Editing a nanobody against a DUF7253 domain-containing protein

The starting design is a nanobody that sits against its target, a DUF7253 domain-containing protein, mainly through its CDR2 and CDR3 loops. Nothing here has been made or tested: the structures and binding effects are all predictions.

Target: MARFYGIVGFGNTVEVRPGVMEDVIVEKPYYGDVLRPARSFEQGEKVISDVTASNRISVVADDYANENVFAIRFVEWKGVLWSVSNVEEQRPRLIFRLGEVYNGPRAPAPDSGDE

Starting nanobody: QVQLQESGGGLVQAGGSLTLSCAVSGLTDDKYNAGWFRQAPGKEREFVAAIGGRIEFSYYTDSVKGRFTISRDNAKNTVFLQMNSLKPEDTAVYYCAAFPPGATLREILKGKAAYWGQGTQVTVSS

Structure prediction before any mutation:
């Protein structure tokens, strides 16, 4: 089992002006493991359609991840941001099933500008 | 305007099954989190199950784990609760709920929903 260390992105839609909604992203690093692909042995199951579904990432969840599990947007793995299609809870772990490449917003860079 | 309409309640024998439906209208964003709550006579409303809109994740109260399944059909904007192996203690009015953006798990469990349905009665006879 390969070790995992990477960024998990959490997103919430907030109203920044009356009638204007934006996604606000919080990014935090997590430690865990890359799991083997899940497989179905049902007859007739097609393997060719599940490349992204074959990758699962287990992370050791903190309070923030557990409280914001419904807001998970992406996981960084192998230098790519992957959307998360499914989450399974196996305390103290959250297990992410990776989806398509994530092309949505990121957390803003820390503001280091002066006045 | 947002409306949640439950259906599928009724009388069922212990050990039986029911499927509750919650039709959601007026919400244009199908990424809302949704849940089911229930209230038995003389008791406070309690959390039953919740489902994510953005990701496939479901959360259940312990007393229904393995018996109830929450699901949704985004094309129909409908949330379901499949209830199997029903017990007399499952007798209650069941309410569908939709949550504001950014609701945490704790807020969902406490029933801090933005919208509620009117409820559907489930009665389980022994």
């Amino acid at each position: 089992m390969a070790r995992f260390y990477g960024i998990v992105g959490f997103g919430n839609t907030v109203e920044v002006r009356p009638g204007v909604m934006e996604d606000v992203i919080v990014e935090k690093p997590y430690y865990g493991d890359v799991l083997r692909p899940a497989r179905s042995f049902e007859q007739g199951e097609k393997v060719i359609s599940d490349v992204t579904a074959s990758n699962r990432i287990s992370v050791v969840a903190d309070d923030y991840a557990n409280e914001n599990v419904f807001a998970i947007r992406f996981v960084e793995w192998k230098g790519v941001l992957w959307s998360v299609s499914n989450v399974e809870e196996q305390r103290p772990r959250l297990i992410f099933r990776l989806g398509e490449v994530y092309n949505g917003p990121r957390a803003p860079a820390p503001d280091s500008g002066d006045e | 305007q947002v409306q949640l309409q439950e259906s599928g309640g009724g009388l069922v024998q212990a050990g039986g099954s029911l499927t509750l439906s919650c039709a959601v209208s007026g919400l244009t964003d199908d990424k809302y989190n949704a849940g089911w709550f229930r209230q038995a006579p003389g008791k406070e409303r309690e959390f039953v199950a919740a489902i994510g809109g953005r990701i496939e994740f479901s959360y259940y109260t312990d007393s229904v784990k393995g018996r109830f399944t929450i699901s949704r059909d985004n094309a129909k904007n409908t949330v379901f609760l499949q209830m199997n192996s029903l017990k007399p203690e499952d007798t209650a009015v069941y309410y569908c709920a939709a949550f504001p953006p950014g609701a945490t798990l704790r807020e969902i469990l406490k029933g801090k929903a933005a919208y509620w349905g009117q409820g559907t009665q489930v009665t389980v006879s022994s």

Numbering is sequential along each chain, without an antibody scheme. The binder's Asn33, Ile55, Phe57 and Ile108 gather around Phe70 in a target loop. Binder Glu56 forms backbone hydrogen bonds with a target strand at Ser85 and Val87, while binder Leu105 and Arg106 hold the target's helical Glu67. Each design edits the incumbent, the best design so far, and is compared with it. Edits always name binder residues.

The first design combines Phe57Arg and Gly102Ala, and may well bind far less tightly than the incumbent. Phe57 originally rests against the target's Val69, Phe70 and Val87, while Gly102 only brushes Asn12. The variant has no reliable pose. A charge on that greasy patch is a plausible cause, though the edits cannot be separated.

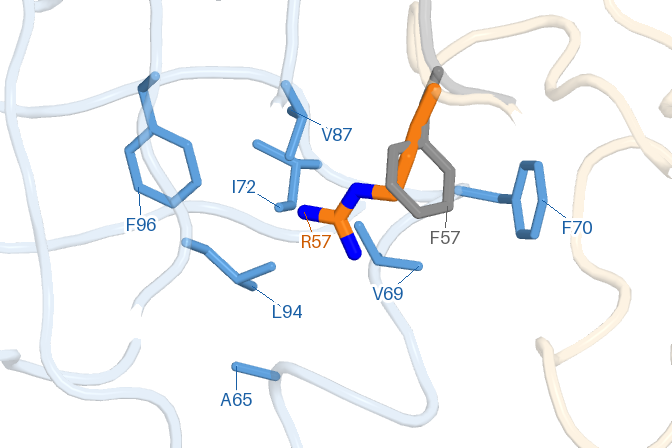
Phe57Arg overlaid on the earlier pose near target Val69, Phe70 and Val87, with the old side chain gray, the new one orange and target residues blue. Each close-up shows one of several predicted models, with close polar atoms joined by dashes; the text goes by what most predictions agree on, which may be fewer bonds.

The design with Asn33Phe and Phe57Pro is predicted to bind much worse. Both original residues touch the target's Phe70, and no convincing pose emerges without them. Proline removes an aromatic ring and constrains the CDR2 backbone, while phenylalanine at 33 may crowd the site.

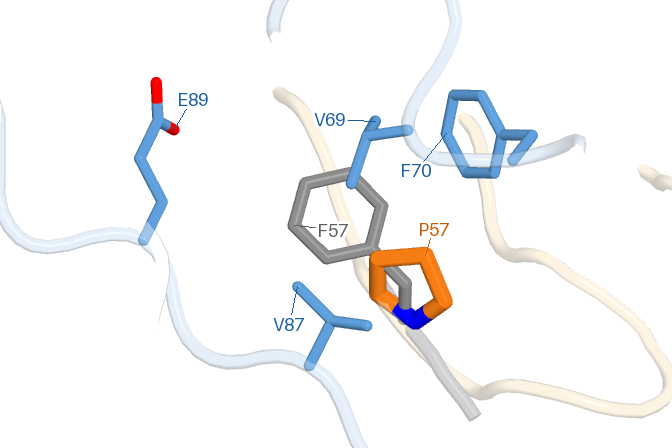
Phe57Pro beside target Val69, Phe70 and Val87.

The expected effect of Ile55Leu with Phe57Ile is much weaker binding. Ile55 reaches the target's Phe70, Ile72, Val84 and Val87, but leucine keeps only Val84. Isoleucine at 57 keeps only Val87. Binder Tyr59 and Leu105 pick up Phe70, while Glu56 loses a hydrogen bond to target Asn86. Both replacements are hydrophobic, so shape seems to matter too.

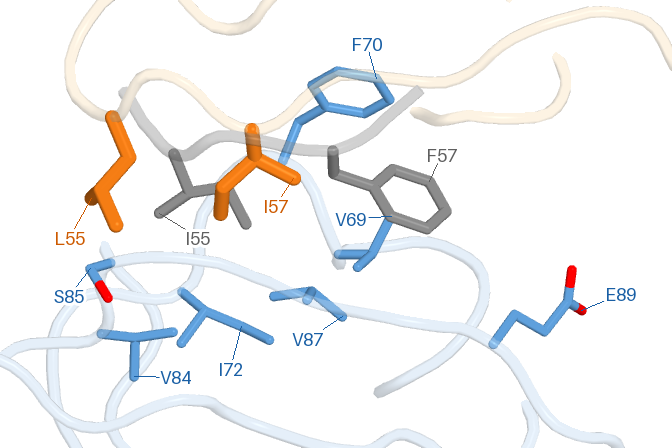
Ile55Leu and Phe57Ile among target Phe70, Ile72, Val84 and Val87.

Taken alone, Ile55Phe is predicted to bind more tightly than the incumbent. The ring keeps the isoleucine's partners and adds the target's Ser85. Binder Ala50 also meets Phe70, although Glu56 gives up a backbone hydrogen bond to Asn86. The broader side chain probably fills this hydrophobic hollow more completely. This design becomes the incumbent.

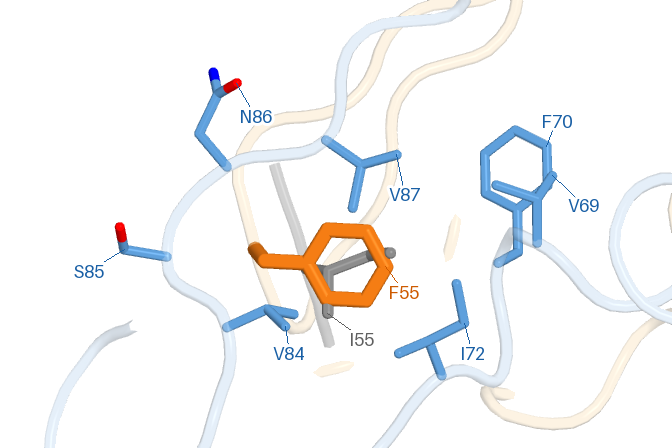
Ile55Phe with target Phe70, Ile72, Val84, Ser85 and Val87.

The Glu56Asp and Thr104Asp design probably binds much worse. Asp56 retains the strand pairing and adds a backbone hydrogen bond to target Asn86. Residue 104 grazes the target's Glu67 and Asn68 before and after, but binder Arg106 loses its backbone hydrogen bond to Glu67. A new negative charge beside that glutamate could be responsible.

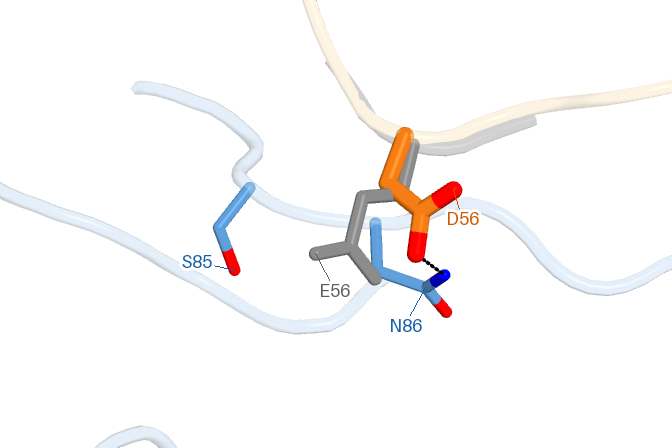
Glu56Asp beside target Ser85 and Asn86.

The likely effect of Arg106Tyr is that predicted binding gets far weaker. Arginine lies against the target's Glu67, with a backbone hydrogen bond to it, whereas tyrosine makes only glancing contact. A flexible, positive side chain presumably suits this acidic spot better than a neutral ring.

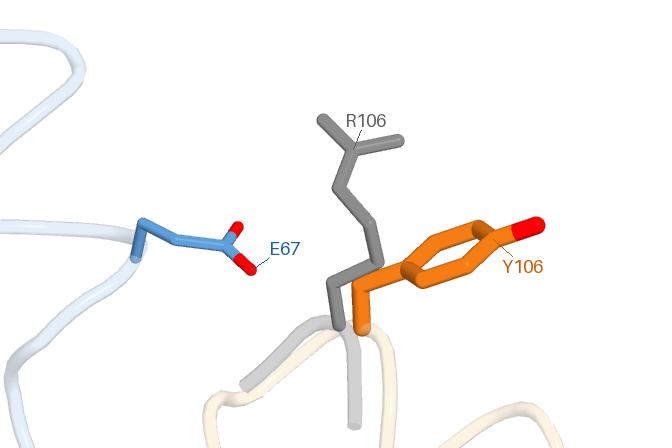
Arg106Tyr near target Glu67.

Together, Pro101Ser and Leu105Ala may well bind far less tightly in the model. Pro101 skims the target's Phe70 and Ala71, and serine skims just Phe70. Ala105 preserves the backbone bond and contact with Glu67, and even reaches Phe70. These contacts do not explain the drop, though losing proline might loosen CDR3.

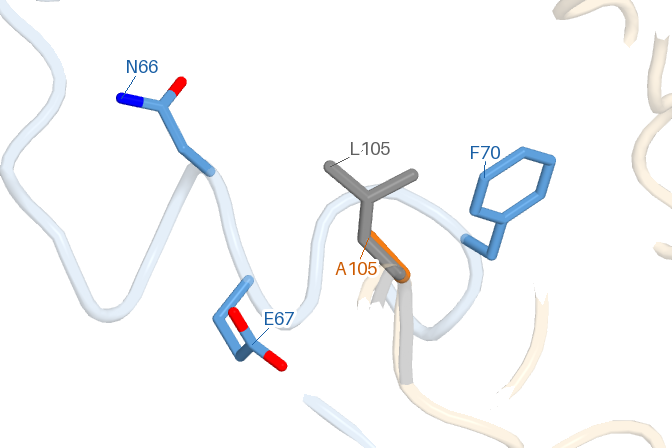
Leu105Ala near target Asn66, Glu67 and Phe70.

The Asp30Ser and Gly52Ala design is expected to bind better. Residue 30 has no lasting contact in either form. Gly52 hardly reaches the target's Phe70, while alanine's methyl group settles against it. Filling that small gap is the more visible explanation, but neither edit is tried alone. Both carry forward into the new incumbent.

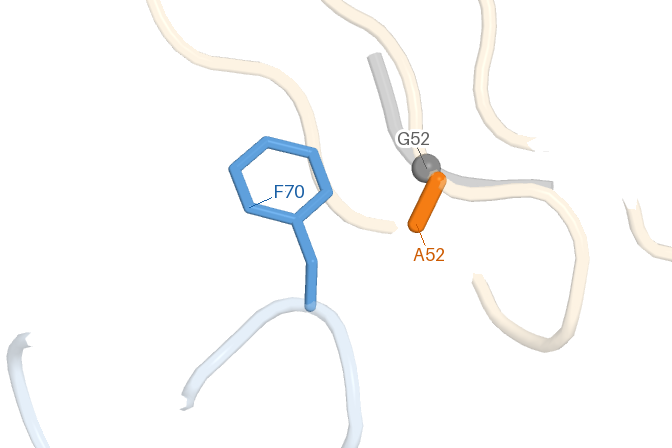
Gly52Ala beside target Phe70.

The computed effect of Phe55Asp with Tyr59Asp is much weaker binding. In the incumbent both rings lie against the target's Phe70, and Phe55 also covers Ile72, Val84, Ser85 and Val87. The variant finds no dependable pose. Carboxylates are costly to bury, and this largely nonpolar surface probably offers little compensation.

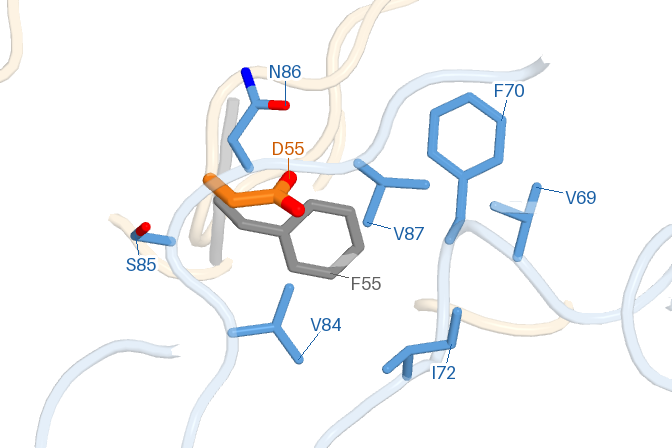
Phe55Asp overlaid on the earlier pose among target Phe70, Ile72, Val84 and Val87.

A design carrying Ala50Leu and Ile108Arg may well bind far less tightly than the incumbent. Ala50 and Ile108 both border the target's Phe70, and the model cannot place the variant with confidence. Extra bulk at 50, charge at 108, or both could spoil the enclosure around that ring.

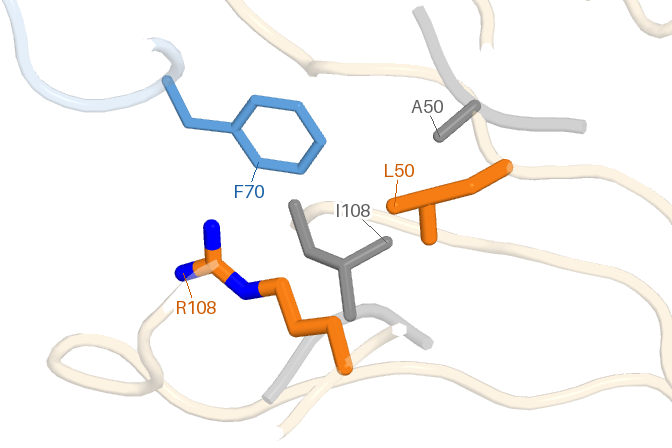
Ile108Arg and Ala50Leu around target Phe70.

The Pro100Asn and Gly102Asn design is predicted to bind better. Gly102 makes only faint contacts, but asparagine nestles against the target's Gly11 and Asn12 and hydrogen bonds to Thr13, Asp23 and Arg73. An amide can both donate and accept hydrogen bonds, which suits these mixed partners. Asn100 just brushes Thr13, where proline had no steady contact. The contacts point to Asn102, although the edits come as a pair, and both enter the incumbent.

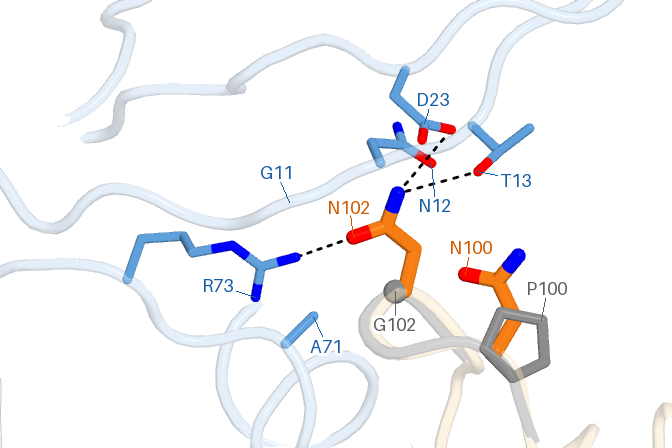
Gly102Asn and Pro100Asn near target Gly11, Asn12, Thr13, Asp23 and Arg73.

The expected effect of Ile51Leu with Glu56Asp is that binding gets neither stronger nor weaker. Residue 51 stays at the fringe of the target's Phe70. Asp56 again keeps the strand pairing, which depends on backbone atoms, and adds a backbone bond to Asn86. Its tolerance here casts suspicion on Thr104Asp in the earlier pairing. The incumbent stays.

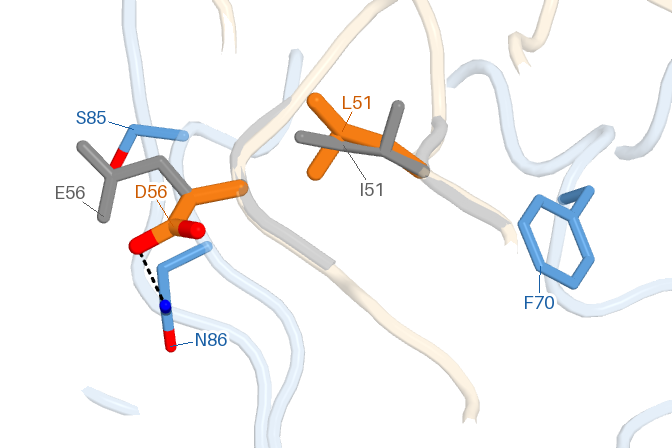
Glu56Asp and Ile51Leu with target Phe70, Ser85 and Asn86.

With Arg54Lys and Phe55Tyr, the design may well bind as tightly as the incumbent. Lysine, like arginine, keeps a positive charge against the target's Arg73. Tyrosine retains the ring's contacts and adds hydrogen bonding to the target backbone from Val69 to Ile72. Those bonds may only repay the cost of taking a hydroxyl out of water. Neither edit is kept.

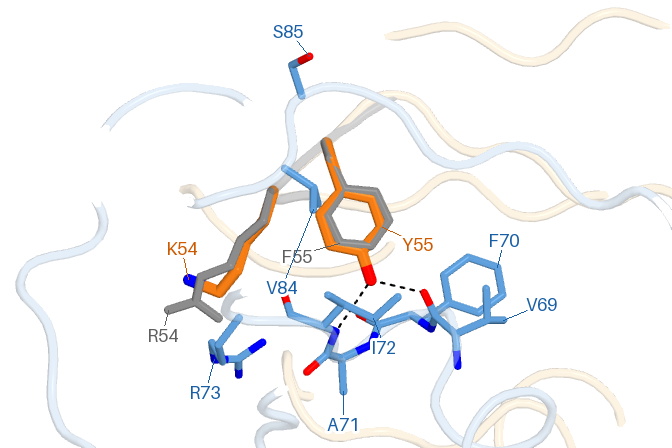
Phe55Tyr and Arg54Lys near target Val69, Phe70, Ala71, Ile72 and Arg73.

The Arg54Glu design is predicted to bind about equally. The like-charge pairing with target Arg73 disappears, but so does the close contact: glutamate merely grazes Arg73 and Val84, without a salt bridge. Binder Pro101 gains a backbone hydrogen bond to Arg73. Gains and losses may cancel, and the incumbent stands.

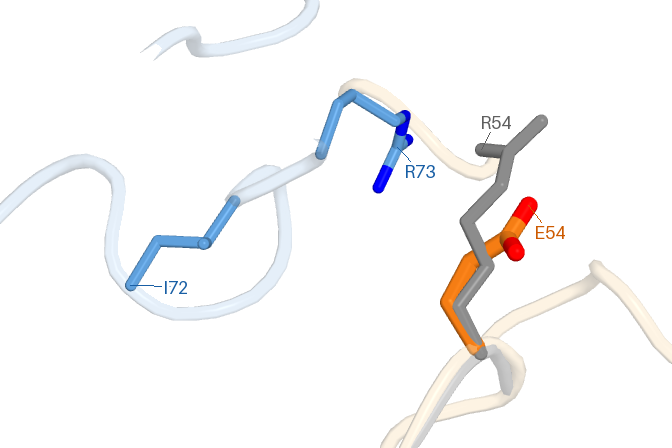
Arg54Glu beside target Ile72 and Arg73.

The modelled effect of Ala103Gly with Ile108Pro is far weaker binding. Residue 103 stays marginal to the target's Phe70, but Pro108 loses the isoleucine's contact with that ring. Binder Arg106 also loses its backbone bond to Glu67, although Asn102 gains contact with Thr13. Glycine loosens a backbone and proline restricts it, so either could reshape CDR3.

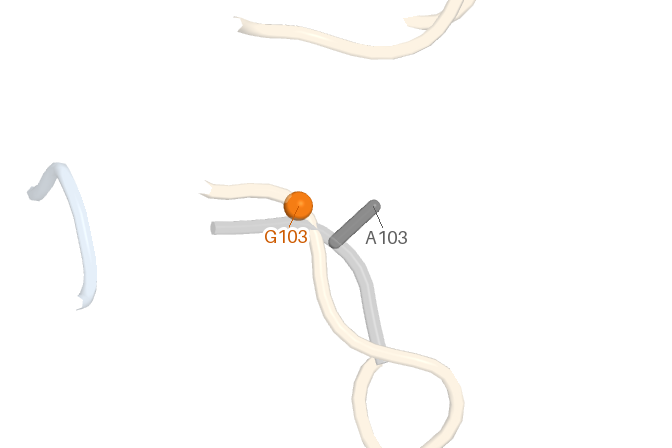
Ala103Gly, with no target residue close enough to be drawn.

The Glu56Thr and Phe57Asp design probably binds much worse. The original residues supply the strand pairing and cover the target's Val69, Phe70 and Val87, and the variant has no trustworthy pose. Every design replacing Phe57 fares poorly, suggesting its ring matters, though each also carries another edit.

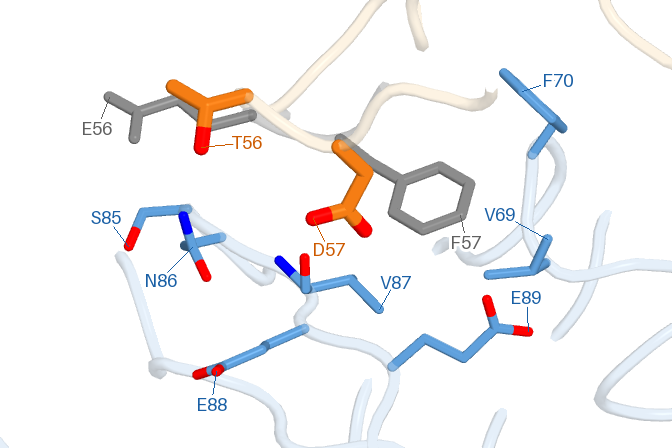
Phe57Asp and Glu56Thr overlaid on the earlier pose near target Val69, Phe70, Asn86 and Val87.

The best design overall carries Asp30Ser, Gly52Ala, Ile55Phe, Pro100Asn and Gly102Asn. It has a confidently modelled interface and is predicted to bind far better than the start.

Final nanobody: QVQLQESGGGLVQAGGSLTLSCAVSGLTDSKYNAGWFRQAPGKEREFVAAIAGRFEFSYYTDSVKGRFTISRDNAKNTVFLQMNSLKPEDTAVYYCAAFNPNATLREILKGKAAYWGQGTQVTVSS

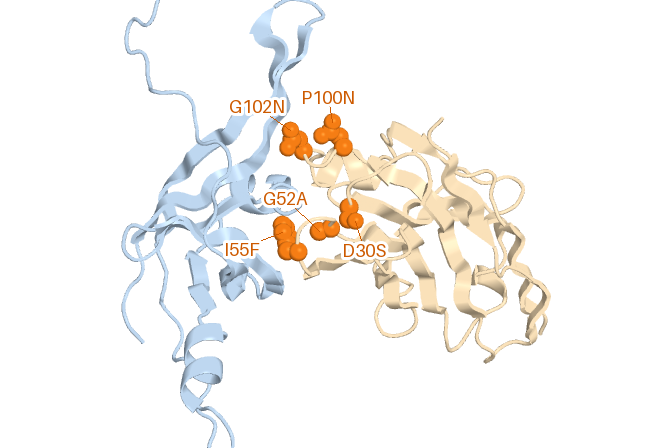
The whole final complex, with the target pale blue, the binder pale orange and side chains that differ from the start as orange spheres.

The predictions favor a close-fitting, largely hydrophobic enclosure around the target's Phe70 and its neighbors Val69, Ile72, Val84 and Val87. On the binder, that means aromatic rings at 55 and 57, small alanines at 50 and 52, and support from Asn33, Tyr59 and Ile108. Position 55 has the clearest evidence, since phenylalanine helps on its own, and tyrosine appears tolerated.

Around that core, they favor polar partners. Glutamate or aspartate at binder position 56 pairs through its backbone with the target's Ser85 and Val87. Asparagine at 102 reaches the target's Thr13, Asp23 and Arg73. Binder Thr104, Leu105 and Arg106 hold target Glu67, while position 54 accepts either charge. The changes to avoid, mostly inferred from paired edits, are charges in the Phe70 enclosure, extra bulk at 33 or 50, proline at 57 or 108, and an acid at 104 or tyrosine at 106 beside the target's Glu67.